Scientist: How does a binder grip a surface that mixes exposed hydrophobic side chains with hydroxyls and charges? The target is a KTSC domain-containing protein from Alkalicoccus.

Its sequence is: MEWTNLHSGKFQRIGYDAEIKQLHVKLHDGRYIIFYEVRESDYVGMFSSSNMNDYFDTNIRGRFPEEEVYSRSSENEA

The starting 82-residue minibinder is: SPVLEALLAQQDQVRARAQILRIGRRMIRRKEERGEDDEDARDLRRAYRQLERQYRRGQREVARLEAAVASGDGREQLRLNQ

A model of the two together, with the target as the first chain:
Amino acid sequence: MEWTNLHSGKFQRIGYDAEIKQLHVKLHDGRYIIFYEVRESDYVGMFSSSNMNDYFDTNIRGRFPEEEVYSRSSENEA
Amino acid sequence: SPVLEALLAQQDQVRARAQILRIGRRMIRRKEERGEDDEDARDLRRAYRQLERQYRRGQREVARLEAAVASGDGREQLRLNQ
Repeated sequence: MEWTNLHSGKFQRIGYDAEIKQLHVKLHDGRYIIFYEVRESDYVGMFSSSNMNDYFDTNIRGRFPEEEVYSRSSENEA
Repeated sequence: SPVLEALLAQQDQVRARAQILRIGRRMIRRKEERGEDDEDARDLRRAYRQLERQYRRGQREVARLEAAVASGDGREQLRLNQ
């Protein structure tokens, strides 16, 4: 999985793993989100957009299963 | 300084797109070699074409910003010398 460092908008770095179709997104605010079942064309589309933040909010968030990675692993609280 | 900040930001975007474009070209080539022409392959080709357009547009914008820095500095210097 290759990571791309970014200075645009809210993204610090973005990674994509084509074998398992996972999009990994690290934000400058410290949040780390994994999106599942993401096609390669959707990943590439983020970089093809003139407004990456808008593309992400419109086409990625809420369109794929997602899991936010927290520093606290709270299996006991599930 | 705002023109220089715009230049640096555009250079960073060109660099990121070049990295992704290299990956996308490899994936497109692999699908073509396998004769894959399904909806995913068409969507990927479309995304790759758009990325390539944005990459080329960004390269042109870098050139314009570089020229503006050079021209702006020259005009600024002329005004200060008058």

Colleague: The binder meets that surface with two helices. All structures and binding effects here are computed, not measured. Each round makes substitutions in the template, the best binder so far.

Scientist: Binder Ile20 touches target Phe47, Leu44 touches target Glu40 and Ser41, and Gln54 touches target Ser48. With I20Y+L44N+Q54K, would predicted binding get stronger?

Colleague: No, it is expected to weaken instead. Tyr20 hydrogen-bonds to target Thr4 and Tyr43, Asn44 to target Glu40 and Ser41, and Lys54 keeps the old contact. Added bulk or lost hydrophobicity may outweigh those bonds.

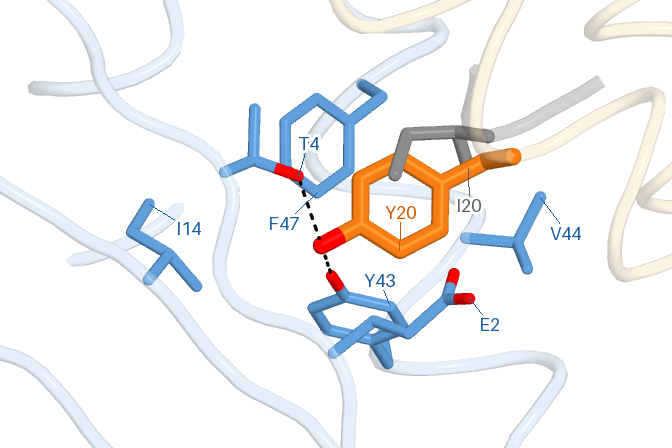
I20Y near target Thr4, Tyr43 and Phe47, with the old side chain gray, the new orange and target residues blue. Here and below, any dashes link polar atoms that lie close in one sampled model; the text goes by what most predictions agree on, which may be fewer bonds.

Scientist: Binder Gln19, on helix 1, hydrogen-bonds to target Thr4 and the Trp3 backbone. Will modelled binding be looser after Q19W?

Colleague: Yes, the prediction is looser binding. Tryptophan trades both bonds for one to target Glu2, apparently a poor exchange.

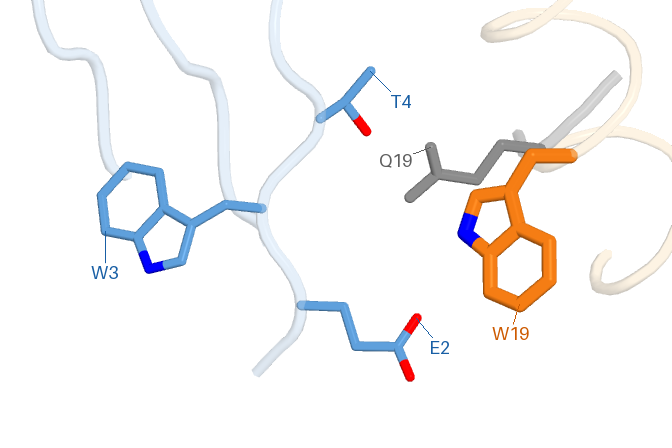
Q19W near target Glu2, Trp3 and Thr4.

Scientist: Does Q19R+I20V+E61M enhance predicted binding? It revisits two positions and adds binder Glu61, which has no lasting target contact.

Colleague: No, computed binding is essentially unaltered. Arg19 keeps the backbone bond to target Trp3 and pairs with target Glu2, Val20 touches target Tyr43 and Phe47, and Met61 stays unengaged.

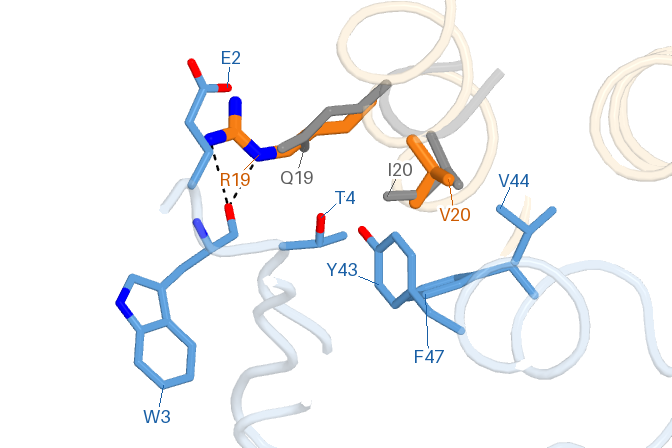
Q19R+I20V near target Glu2, Trp3, Tyr43 and Phe47.

Scientist: Binder Asp40 forms a salt bridge with target Arg39, and binder Tyr48 grazes target Val44. What happens with I20R+D40E+Y48A?

Colleague: Predicted binding decreases sharply, and no reliable arrangement of the complex emerges. A charge beside target Phe47 could be costly, but no substitution is isolated.

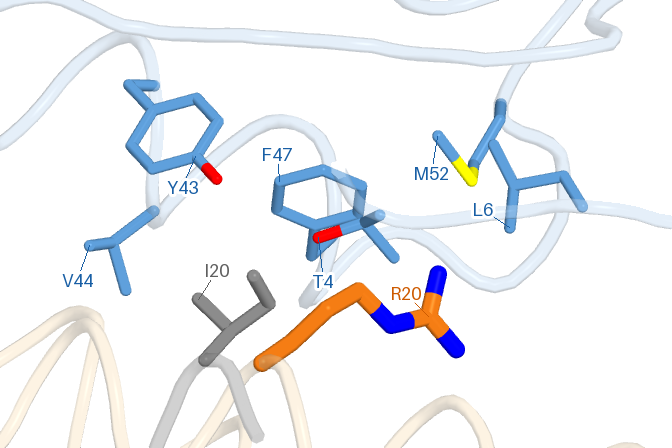
I20R near target Tyr43, Val44 and Phe47.

Scientist: Binder Asp43, on helix 2, also pairs with target Arg39. Tell me if D43Y compromises predicted binding.

Colleague: No, modelled binding is about intact. Tyrosine finds no steady partner and binder Asp40 loses its bridge too, so these bridges seem dispensable in this template.

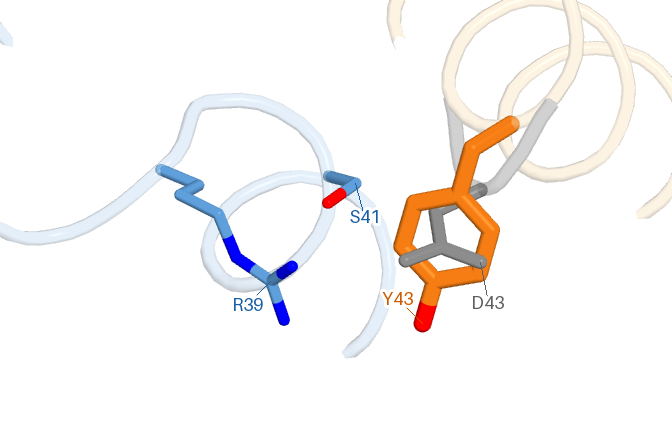
D43Y near target Arg39 and Ser41.

Scientist: Back to binder Ile20, against target Phe47. With I20Q alone, would predicted binding get stronger?

Colleague: Yes, it is computed to strengthen, and this becomes the template. Glutamine lies against target Tyr43 and Phe47 and hydrogen-bonds to target Thr4 and Tyr43, probably satisfying their hydroxyls with little bulk. Binder Arg26 also gains a bridge to target Glu2, and binder Met27 settles against target Tyr16 and Tyr43.

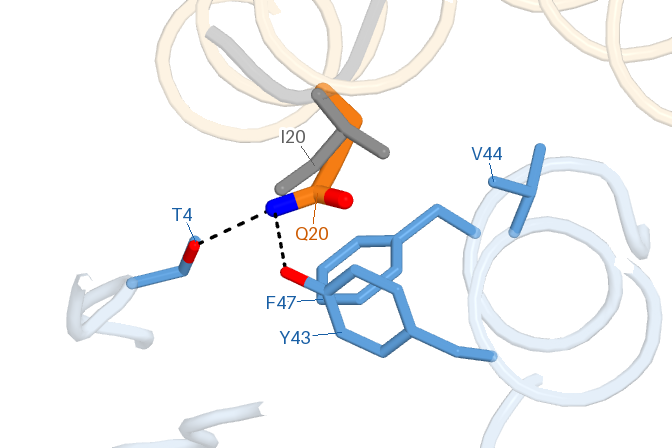
I20Q near target Thr4, Tyr43 and Phe47.

Scientist: Binder Glu33 has no stable target partner. Will modelled binding be less tight after E33R?

Colleague: No, about equally tight in the prediction. Arginine finds no partner either, though contacts shift elsewhere.

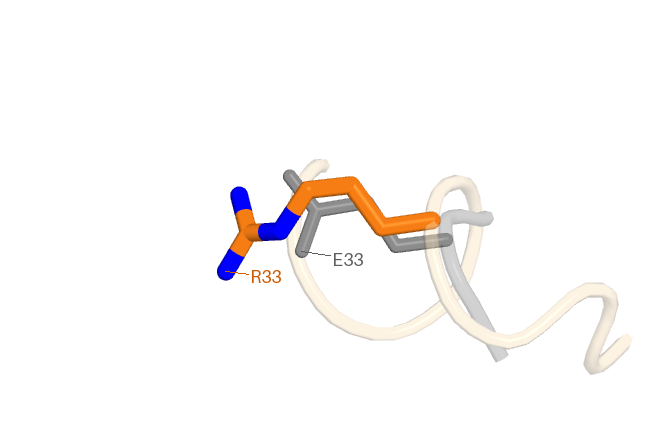
E33R, with no target residue close enough to draw.

Scientist: Binder Arg34 pairs with target Glu19. Does R34Q enhance predicted binding?

Colleague: No, computed binding hardly changes. The salt bridge disappears, suggesting it contributes little.

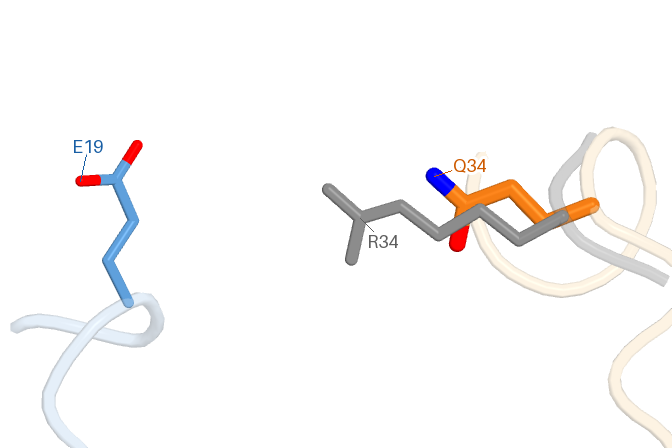
R34Q near target Glu19.

Scientist: Binder Ala16 skims target Leu6 and Phe47, among others, while Gln19 and Gln20 both hydrogen-bond to target Thr4. What happens with A16S+Q19F+Q20L?

Colleague: Predicted binding decreases. Ser16 touches target Phe47, Phe19 target Glu2, and Leu20 target Tyr43, Val44 and Phe47. Losing the glutamines' hydrogen bonds and binder Met27's packing may outweigh this.

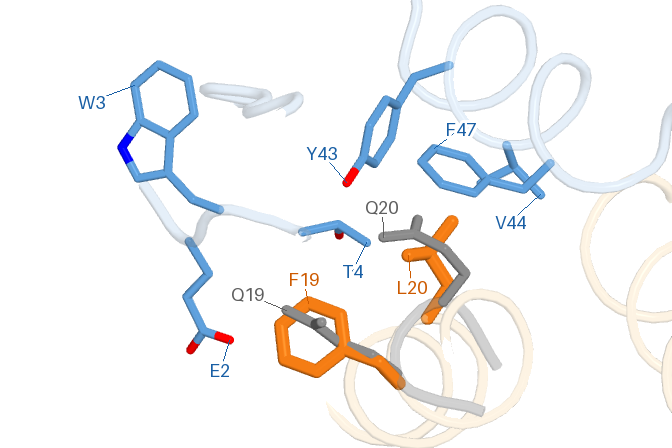
Q19F+Q20L near target Glu2, Thr4, Tyr43 and Phe47.

Scientist: Binder Lys31 pairs with target Glu40, and Gln20 bonds to the two target hydroxyls. Tell me if Q20V+K31Y+E61M compromises predicted binding.

Colleague: It doesn't; modelled binding strengthens, and all three enter the template. Val20 nestles against target Tyr43, Val44 and Phe47, Tyr31 touches and hydrogen-bonds to target Glu40, and Met61 remains unengaged. Better packing plausibly repays the lost polar contacts, but the credit cannot be divided.

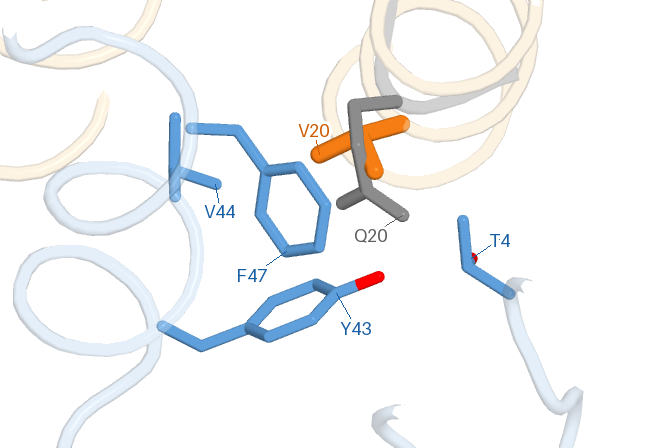
Q20V near target Tyr43, Val44 and Phe47.

Scientist: Binder Val20 now occupies that hydrophobic patch, Ala16 skims its edge, and Leu44 touches target Glu40 and Val44. Would A16Y+V20L+L44R strengthen predicted binding?

Colleague: No, it is expected to weaken greatly. Tyr16 reaches target Leu6, Phe47 and Met52, and Arg44 pairs with target Glu40, but neither Leu20 nor Arg44 holds target Val44. Binder Gln19 loses its bonds, perhaps because added bulk displaces helix 1.

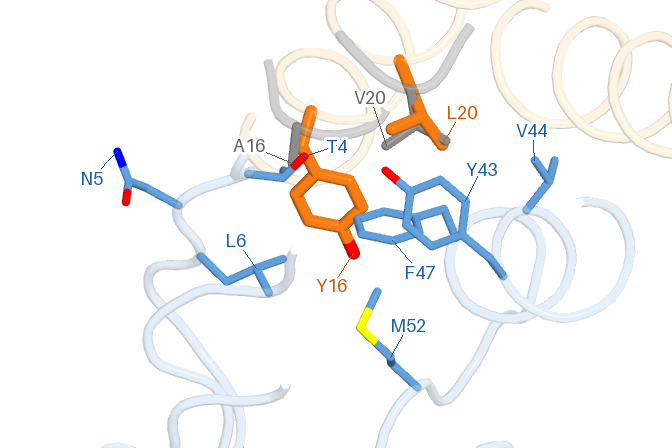
A16Y+V20L near target Leu6, Tyr43, Phe47 and Met52.

Scientist: Binder Asp43 still pairs with target Arg39. Will modelled binding be less tight after D43T?

Colleague: Yes, far less tight, by prediction. Threonine only brushes target Ser41, and binder Gln19, Val20 and Arg26 lose contacts. Since tyrosine is tolerated here in the starting template, the lost bridge alone doesn't explain this.

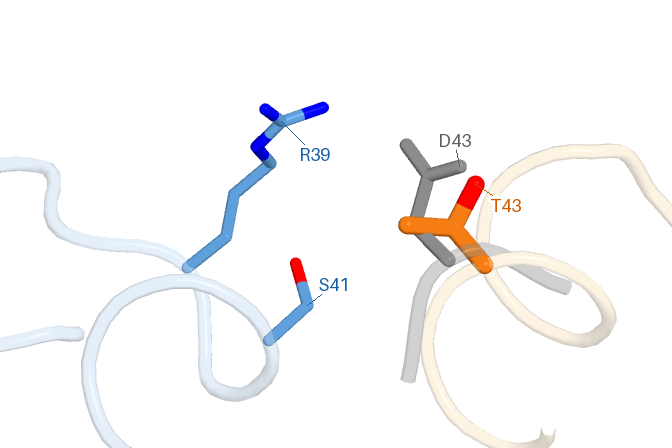
D43T near target Arg39 and Ser41.

Scientist: Binder Ile23 rests against target Glu2. Does I23F enhance predicted binding?

Colleague: No, it greatly reduces computed binding. Phenylalanine keeps that contact, but binder Val20 loses target Val44, and binder Met27 loses target Tyr16 and Tyr43. The ring probably disturbs its neighbours' fit.

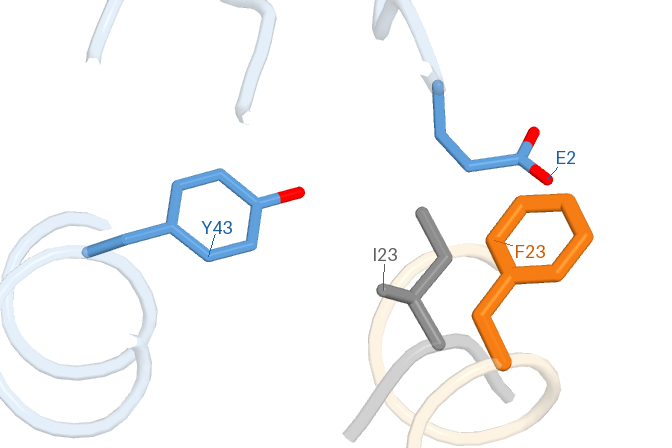
I23F near target Glu2 and Tyr43.

Scientist: Binder Gln19 bonds to target Trp3 and Thr4, while Arg30 and Arg57 lack steady target partners. What happens with Q19R+R30K+R57L?

Colleague: Predicted binding stays roughly put. Arg19 preserves the backbone bond and still touches target Thr4, which may suffice. Lys30 and Leu57 remain unengaged.

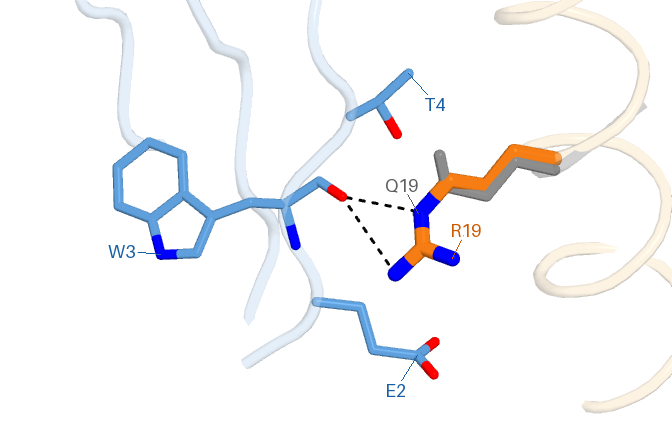
Q19R near target Glu2, Trp3 and Thr4.

Scientist: Binder Val20 contacts target Tyr43, Val44 and Phe47. Tell me if V20Y compromises predicted binding.

Colleague: Yes, modelled binding is severely compromised. Tyrosine keeps target Phe47 but trades the other two for target Thr4 and Leu6. It seems too large for valine's place.

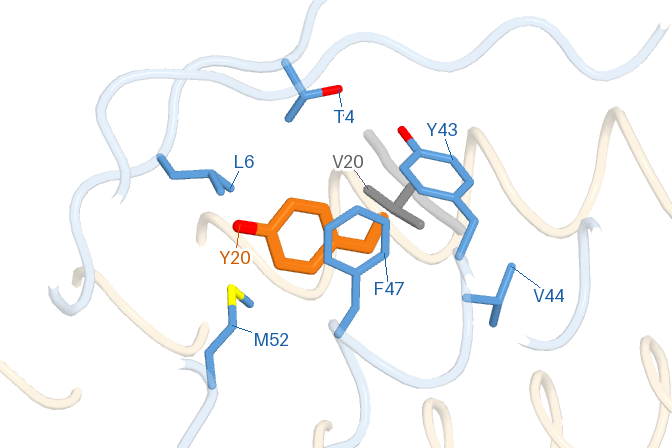
V20Y near target Thr4, Leu6 and Phe47.

Scientist: Binder Leu51, on helix 2, lies against target Val44, Phe47 and Ser48. With L51E, would predicted binding get stronger?

Colleague: No, it is computed to weaken. Glutamate hydrogen-bonds to the target's Ser48 backbone but loses target Val44. A carboxylate probably suits this greasy surface poorly.

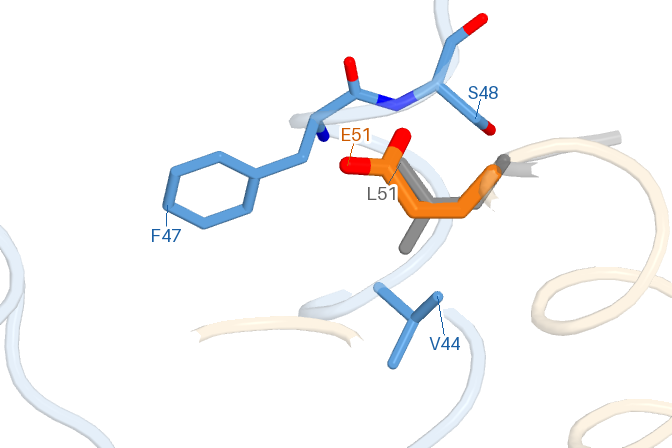
L51E near target Val44, Phe47 and Ser48.

Scientist: Binder Ala47 touches target Ser41 and Val44. Will modelled binding loosen after A47M?

Colleague: No, it is predicted to be about as tight. Methionine keeps both contacts and adds target Gly45, so there seems to be room, but little reward for filling it.

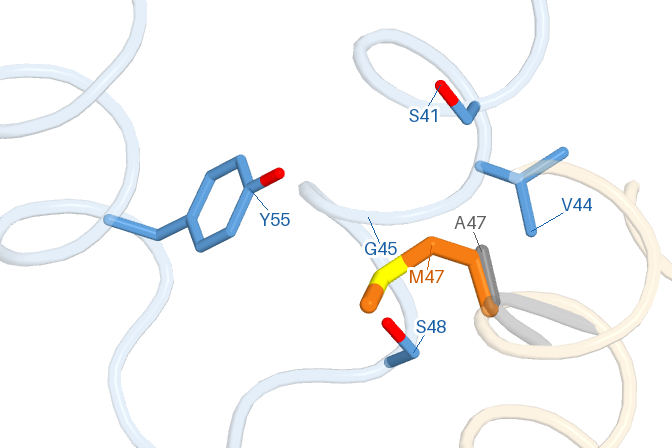
A47M near target Ser41, Val44 and Gly45.

Scientist: Binder Ala9 just grazes target Ser8. Does A9T enhance predicted binding?

Colleague: No, computed binding is practically unaltered. Threonine grazes the same residue, probably too lightly to matter.

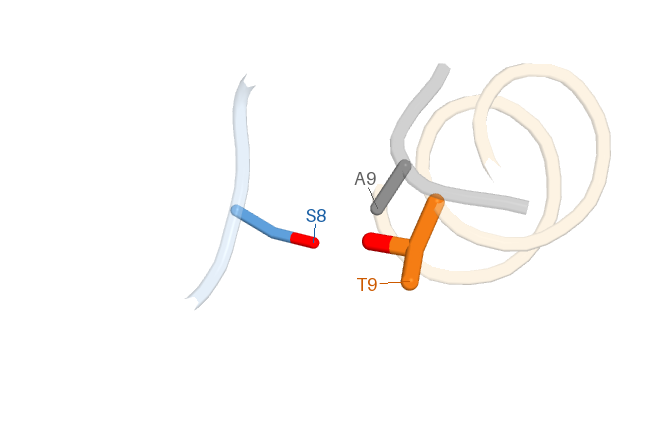
A9T near target Ser8.

Scientist: Which design comes out best?

Colleague: The one carrying I20V+K31Y+E61M relative to the start. It has a confidently modelled interface and is predicted to bind far better than the starting design.

Its sequence is: SPVLEALLAQQDQVRARAQVLRIGRRMIRRYEERGEDDEDARDLRRAYRQLERQYRRGQRMVARLEAAVASGDGREQLRLNQ

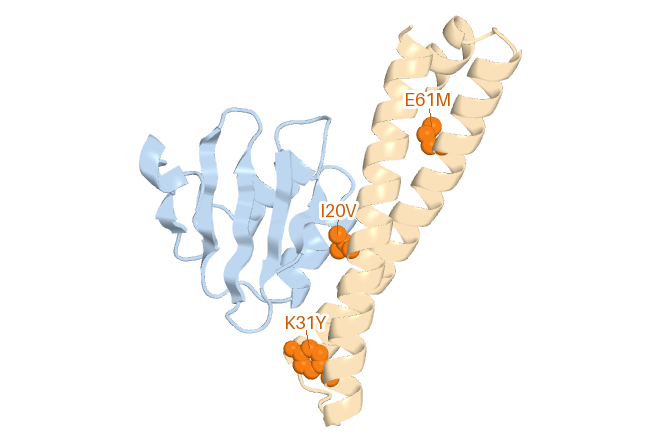
The final complex, with the target pale blue, the binder pale orange and the side chains of I20V+K31Y+E61M as orange spheres.

Scientist: So what does this target want from a binder?

Colleague: The predictions favor close packing over target Tyr43, Val44 and Phe47, using binder Met27, Leu44, Leu51 and a modestly sized residue at 20: glutamine, or valine in company with Tyr31 and Met61. Around that core, they favor a donor at binder position 19 for the target's Trp3 backbone, Ile23 and Arg26 against target Glu2, Tyr31 against target Glu40, and Asp43 facing target Arg39, although that bridge is not always needed.

Binder positions 9, 33, 34 and 47 tolerate the substitutions tried. The predictions argue against aromatic rings at binder positions 19, 20 and 23, threonine at 43 and glutamate at 51. Above all, they favor preserving the fit of neighbouring residues over simply adding contacts.